Engineer: The target is a fumarylacetoacetate hydrolase family protein from Actinomycetota.

Target sequence: MRIARFTVDGGDPRIGLVEGTSVAEVPTAPDAIAVLNEPDRYPASGPTHALDAVTLLHPYDPNSIFAVGLNYRSHADEVGDVVPTEPMFFMKPNTAATGPGGPVVRPATVRQLDYEAELGLVIGQEGTVAGLVVTDDVSARDFLSDRQFIRMKAPDTFCPFGPWITSIDAVADPYDLAIRLWVDGELRQDSTTKDMVFSFDEILSALGESVRARNGDLILTGTPAGVGLAATPQVWLEPGQTVRVEIEGLGVIEHRVVDA

Starting minibinder: GEAERRETLERLQRIWDASTPGTRQAYREALQKFYGVPPFDNDLEEALKDKSAEELEEILQDFHIIYAMSPPGTEEQRRR

Structure prediction before any mutation:
């Protein structure tokens, strides 16, 4: 199933199930996570809308946002004996979350704004992966040397995600999904989730040594090669540019960059 | 000791060699900001010649973190 949070004509947020080019309201649902956890309890008994006639919001408000660095094969293979072979975790505050339509706001202090296409894991009530989302782990590389990751990762709008939650049972193989990112129609990242180093279970096990995964946690699983920091010359996001992120079977998010 | 110092410096060098120019600039900035290392080009061993084994271990932790937060570019991205 695909579970969206959306508005119609600027009204109150609604929960619905996406099928094809339409969304059917789930009027009894308190939030998308409740539908994800107990789908039989929350029937899509409400009105149906054309998907292009609604405004999608980020599908739910995350409990915590955890992220994994260095989780695509080319990095781990080259430096494995001098860099730890377990996941490196950081956080974005839940206030970084924003809708799949953006905007992403560039703070006045940021000139090295960068993109990171990432598969997102939605944690259900059992503490396991219940759903998947498309994410952009927006990063201010200005602060990479700062020891204060909050400056790089935590600004408002630095975690656009959606377009809806795809339940895990609707995905045949989450380790074999194309993952792509464009800036103004130019392809910048083009990879596959099969190149991830750590499985979902390995990520959850490593996180669990310190922090139990809880209902509504969002876990960003790392980004493939192709970020602007690594380009020669380096390429940064500028106001007016549009970032599009697609993961096979999960939909598309698309956000415009604006100045603060 | 001296053997530990040399081993740590070799690990730092491997991380440096595996990094892009943009990531190397982040290492230089961290070294300058937190360890007082003046600007240098690519001679990491010369830049760190006066650092103790303990200081190199701290620097290694900084390098690991910066490296993990610095996804590489593809050749295709560089050619566009």
């Amino acid at each position: 199933m695909r579970i969206a949070r959306f508005t119609v004509d600027g009204g109150d947020p609604r929960i619905g199930l996406v099928e094809g080019t339409s969304v059917a309201e789930v009027p009894t649902a308190p939030d998308a996570i409740a539908v994800l956890n107990e789908p039989d309890r929350y029937p899509a008994s409400g009105p149906t809308h054309a998907l292009d006639a609604v405004t999608l919001l980020h599908p739910y408000d995350p409990n915590s946002i955890f992220a994994v660095g260095l989780n695509y094969r080319s990095h781990a293979d080259e430096v494995g004996d001098v860099v730890p072979t377990e996941p490196m975790f950081f956080m974005k505050p839940n206030t970084a979350a924003t809708g799949p339509g953006g905007p992403v706001v560039r703070p006045a202090t940021v000139r090295q704004l960068d993109y990171e296409a990432e598969l997102g894991l939605v944690i259900g009530q059992e503490g396991t992966v219940a759903g998947l989302v498309v994410t952009d782990d927006v990063s201010a590389r200005d602060f990479l040397s700062d020891r204060q990751f909050i400056r790089m990762k935590a600004p408002d709008t630095f975690c656009p995600f959606g377009p809806w939650i795809t339940s895990i049972d609707a995905v045949a193989d989450p380790y074999d999904l194309a993952i792509r990112l464009w800036v103004d129609g130019e392809l910048r990242q083009d990879s596959t989730t099969k190149d991830m180093v750590f499985s979902f279970d390995e990520i959850l096990s490593a996180l669990g040594e310190s922090v139990r995964a809880r209902n509504g946690d969002l876990i960003l699983t790392g980004t493939p090669a192709g970020v602007g920091l690594a380009a020669t010359p380096q390429v940064w996001l500028e106001p007016g540019q549009t970032v599009r992120v697609e993961i096979e079977g999960l939909g598309v998010i698309e956000h415009r960059v604006v100045d603060a | 000791g001296e053997a530990e110092r040399r081993e740590t410096l070799e690990r730092l060098q491997r991380i440096w060699d595996a990094s892009t120019p943009g990531t190397r600039q982040a290492y230089r900035e961290a070294l300058q900001k937190f360890y007082g290392v003046p600007p240098f080009d690519n001679d990491l061993e010369e830049a760190l010649k006066d650092k103790s084994a303990e200081e190199l271990e701290e620097i290694l932790q900084d390098f690991h973190i910066i490296y993990a937060m610095s996804p590489p570019g593809t050749e295709e991205q560089r050619r566009r």

Analyst: All structures and effects on binding here are computed from a model's assessment of the interface, not measured.

Engineer: What does R11Y/M69F do to the binder?

Analyst: Predicted affinity is about the same, so the start remains the working design. In helix 1, tyrosine rests against target V82 as arginine did. In helix 4, phenylalanine keeps methionine's contacts with target F90, F149, M152 and K153 but loses M88. That largely hydrophobic pocket seems to accept either side chain.

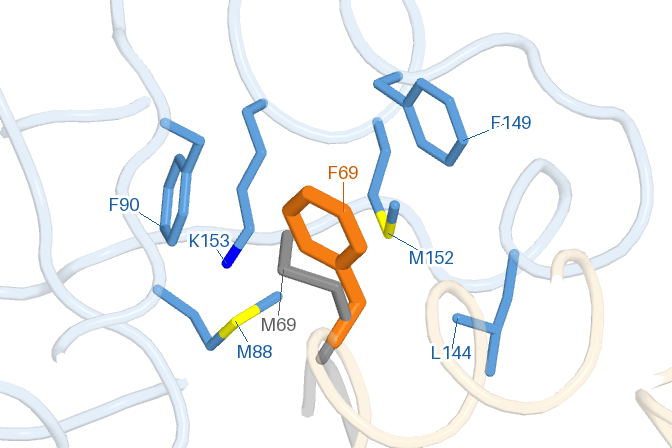
M69F near target M88, F90, F149 and M152, with the old side chain gray, the new one orange and target residues blue. Dashes in these pictures mark polar contacts in a single prediction; the text follows the consensus of the predictions, so the two can differ.

Engineer: And D62Q/T74W?

Analyst: This variant has lower predicted affinity. Binder D62 trades its salt bridge to target R147 for glutamine's hydrogen bond and packing, while the loop tryptophan reaches target R188 and G226. Losing the charge pair may outweigh the added packing, though neither mutation is tested alone.

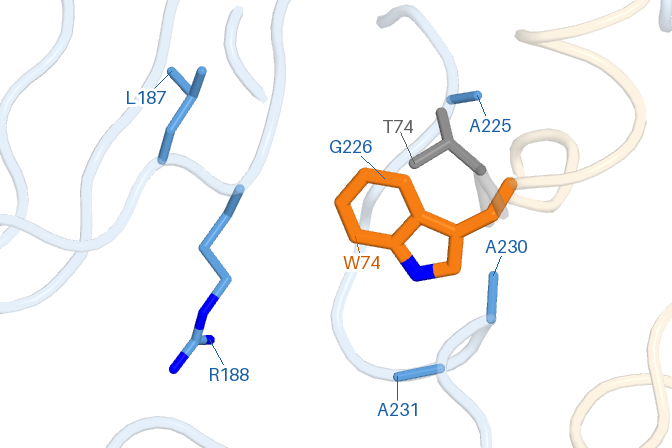
T74W near target R188, A225 and G226.

Engineer: What about G22D/S70F?

Analyst: Predicted affinity is far lower. Originally, binder G22 in helix 2 grazes target L229 and Q234, and loop residue S70 grazes target H75, L144 and L229. The variant cannot be placed reliably on the target, so crowding by the larger side chains is only a guess.

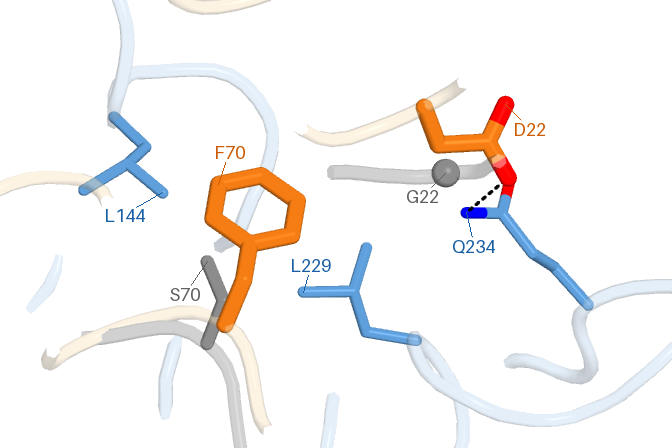
G22D and S70F near target L144, L229 and Q234.

Engineer: How does H64R, in helix 4, fare?

Analyst: Predicted affinity is higher, and this becomes the working design. Arginine keeps histidine's hydrogen bond to the backbone of target V82 but gives up its packing against V82, V83 and P84. Binder Y67 and P72 also lose packing against target H75. The gain belongs to this mutation, but the contacts don't explain it.

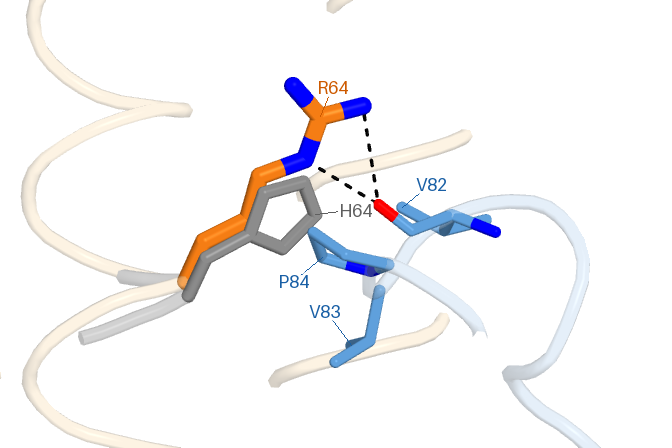
H64R beside target V82, V83 and P84.

Engineer: What happens with Q77D, in helix 5?

Analyst: Predicted affinity hardly moves, so the mutation is not kept. Glutamine lies against target A230 and hydrogen-bonds to its backbone, whereas the shorter aspartate only brushes A230, A231 and T232. That hydrogen bond appears dispensable.

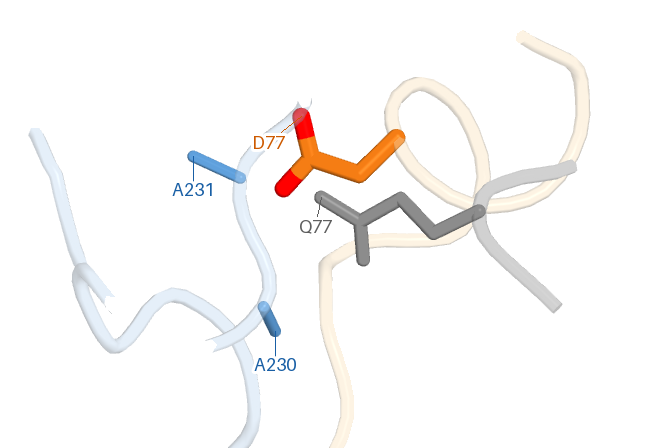
Q77D beside target A230 and A231.

Engineer: And I65L, in helix 4?

Analyst: Predicted affinity is essentially unchanged, and the working design stays. Both isomers sit against target F149, consistent with their similar hydrophobic bulk. Elsewhere, binder K33 goes from a salt bridge with target D146 to simple packing.

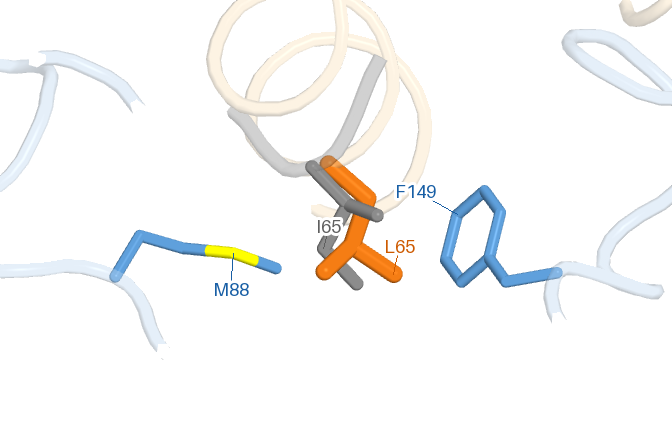
I65L near target M88 and F149.

Engineer: What comes of E29D/L60I?

Analyst: It leaves predicted affinity about level and is set aside. Shortening binder E29 in helix 2 loses a hydrogen bond to target S145. Binder L60 in helix 4 only skims target V82, and isoleucine makes no lasting contact. Neither original interaction looks essential.

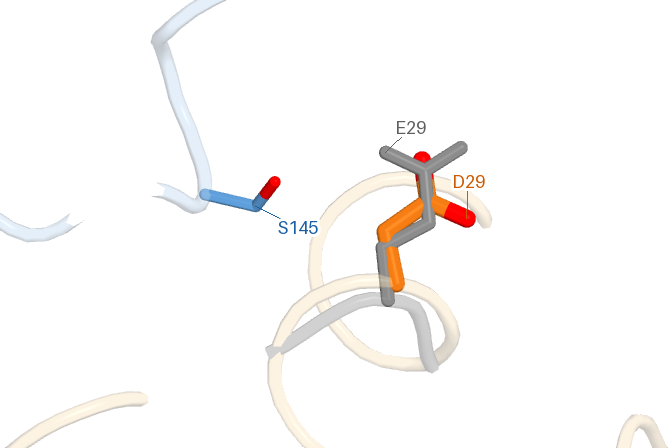
E29D beside target S145.

Engineer: What about combining mutations as T20S/Q77D?

Analyst: The pair gives higher predicted affinity and joins H64R in the working design. Loop residue S20 touches target A230 as threonine did, and binder D77 now rests against target A231. Binder Y67 gains hydrogen bonding and packing with target H75 while losing V83. Since Q77D alone makes no difference, the benefit probably comes from T20S or the combination, perhaps through a shift in how the binder sits.

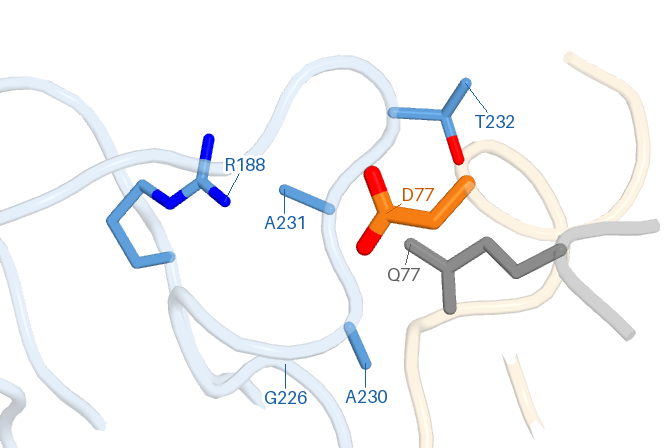
Q77D near target A230, A231 and T232, with the old binder laid onto the new pose.

Engineer: How about A18G/I66V?

Analyst: Predicted affinity comes out lower. Binder position 18 still grazes target E78 and V79, and valine still meets target L144, but binder Y35 loses its hydrogen bond to target R147. Glycine may loosen helix 1, or the smaller valine may cover L144 less well.

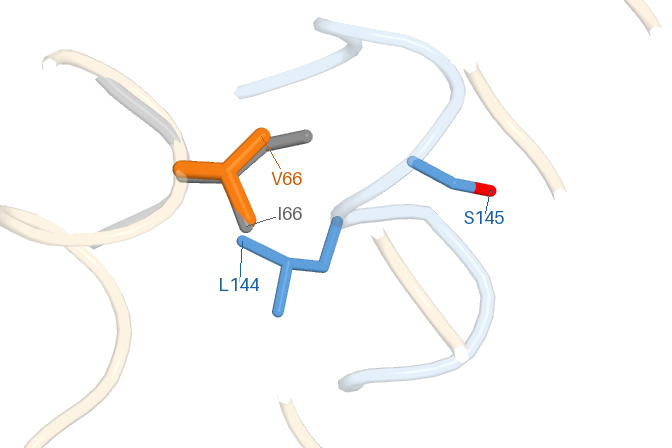
I66V beside target L144 and S145.

Engineer: And E29R/I65L?

Analyst: Here predicted affinity is higher, so both mutations enter the working design. Binder position 29 has only a glancing contact with target S145 before and after, and leucine keeps the contact with target F149. The backbone of binder A26 gains a hydrogen bond to S145. I65L alone is neutral in an earlier design, which hints at arginine or the pairing, although R29 forms no salt bridge with the target.

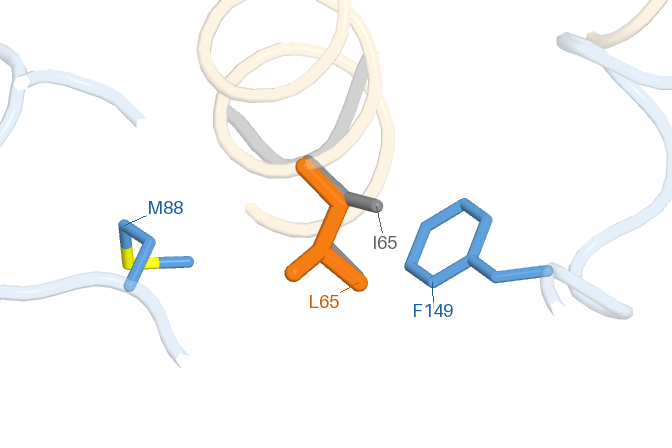
I65L beside target F149 and M88.

Engineer: What does A30E/D77A do?

Analyst: It makes predicted affinity much lower. Binder A30 in helix 2 scarcely reaches target S145, while glutamate forms a salt bridge with target R147. However, binder A26 loses its bond to S145, and binder F34 its packing against target D146. Alanine at 77 also gives up packing against target A231 and a backbone hydrogen bond to T232. The new salt bridge apparently cannot offset these losses.

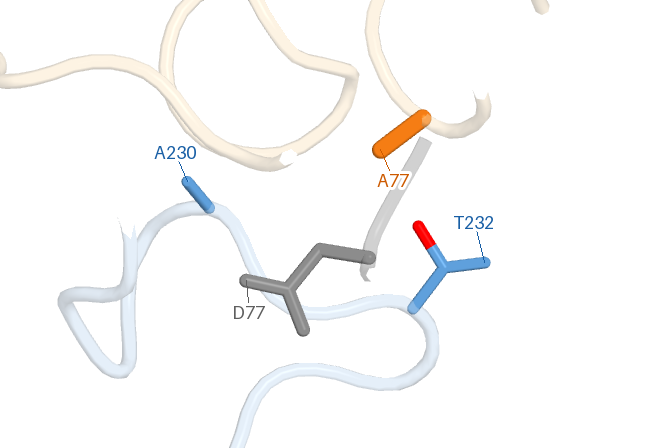
D77A near target A230 and T232, with the old binder laid onto the new pose.

Engineer: What about F34E/S70T?

Analyst: Predicted affinity is far lower. Binder F34 in helix 2 lies across target D146 and R147. Glutamate pairs with R147 but also brings negative charge close to D146, which likely repels it. Threonine at 70 exchanges a backbone hydrogen bond to target H75 for packing against L144 and L229. Either mutation could be responsible.

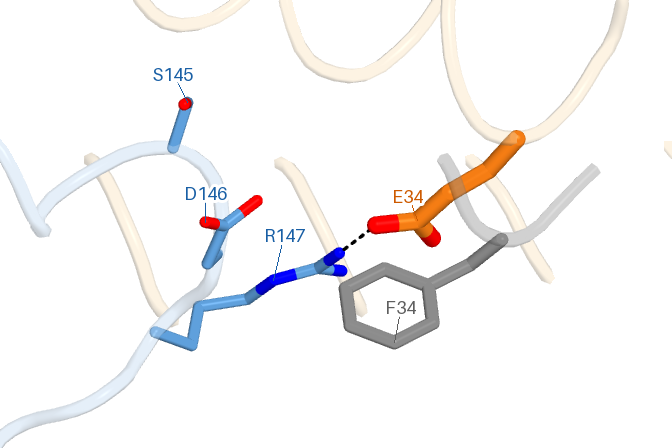
F34E beside target S145, D146 and R147.

Engineer: How does A30V/Y67R turn out?

Analyst: Much lower in predicted affinity. Valine, like alanine, hardly touches target S145. Binder Y67 in helix 4 nestles against target L70, H75 and V79 and hydrogen-bonds with H75, whereas arginine keeps only L70. Binder R11, R14 and I15 also lose their packing against target V82. Losing the aromatic ring is the likelier cause, though it is not isolated.

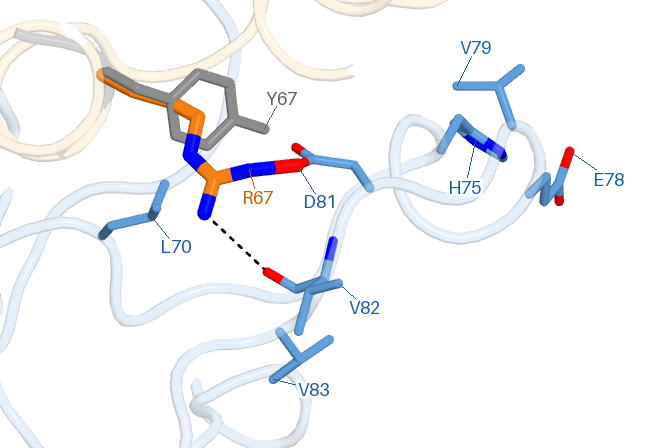
Y67R among target L70, H75, V79 and V82.

Engineer: And F34H/A68L?

Analyst: That pair has lower predicted affinity. Histidine keeps target R147 and hydrogen-bonds to the backbone of S145, but leaves D146. In helix 4, leucine keeps target M88, shifts its packing from L70 to V83 and gains a backbone hydrogen bond with L70. Neighboring binder Y67 loses its hydrogen bonding with target H75, so the extra bulk may be displacing it.

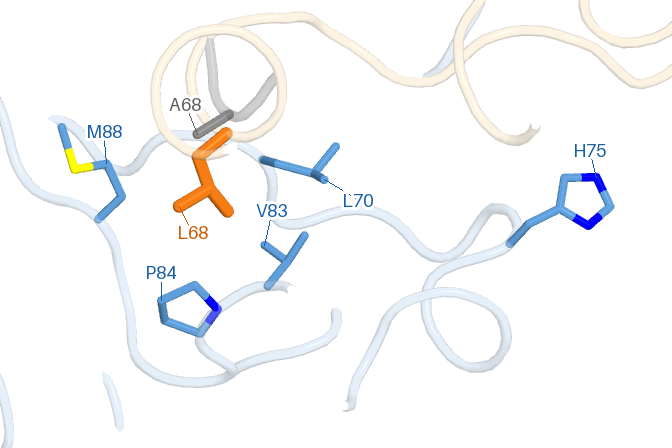
A68L among target L70, V83 and M88.

Engineer: What happens with the loop mutations P71M/T74D?

Analyst: Predicted affinity is far lower. Binder P71 fits against target T223 and V227, while methionine meets T223 and L70. Position 74 stays peripheral, brushing target H75 instead of R188, A225 and G226. Binder R14, I15 and R64 lose packing along target V82 and V83. Proline's rigidity may help seat the binder, though the added charge could also matter.

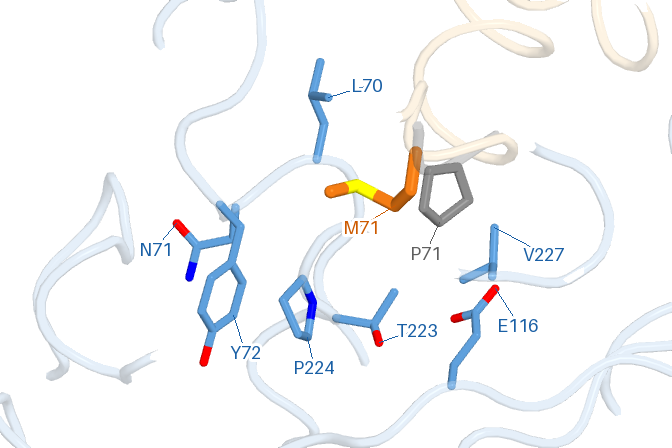
P71M near target L70, T223 and V227.

Engineer: Which design is best overall?

Analyst: The one carrying T20S/E29R/H64R/I65L/Q77D, whose predicted affinity is far higher than the start's, with a confidently modelled interface.

Final sequence: GEAERRETLERLQRIWDASSPGTRQAYRRALQKFYGVPPFDNDLEEALKDKSAEELEEILQDFRLIYAMSPPGTEEDRRR

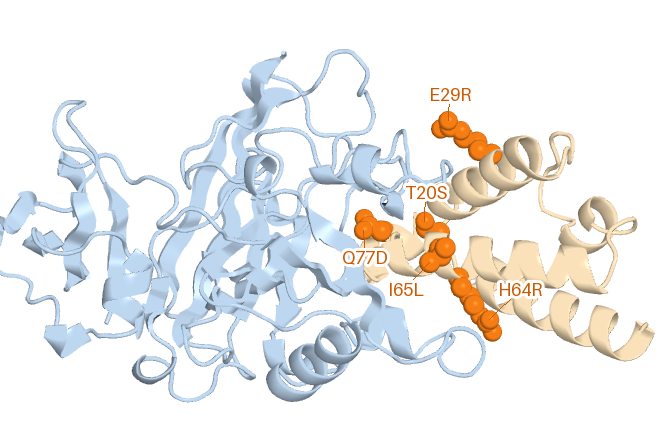
The final complex, with the target pale blue, the binder pale orange and side chains that differ from the start as orange spheres.

Engineer: What does this target want from a binder?

Analyst: The predictions favor a hydrophobic face on binder helix 4: L65 against target F149, I66 against target L144, a small A68 against target L70 and M88, and methionine or phenylalanine at 69 in the pocket by target F90. They also favor aromatic Y67 beside target H75, and arginine at 64 by the target's V82 loop, which binder R11, R14 and I15 also cover.

Target D146 and R147 are met by complementary charges, binder K33 and D62, and by aromatic F34 and Y35. Binder S70, P71 and P72 form a compact loop between target H75 and the T223 to V227 stretch. At the edges, S20 with D77 and R29 with L65 are favored as pairs.

The warnings come from paired mutations, so they are tentative. The predictions disfavor acids at binder 30 or 34, neutralizing D62, enlarging A68 or S70, trimming A18 and I66 together, and replacing Y67 or P71. A new salt bridge is no promise of higher predicted affinity when the surrounding contacts suffer.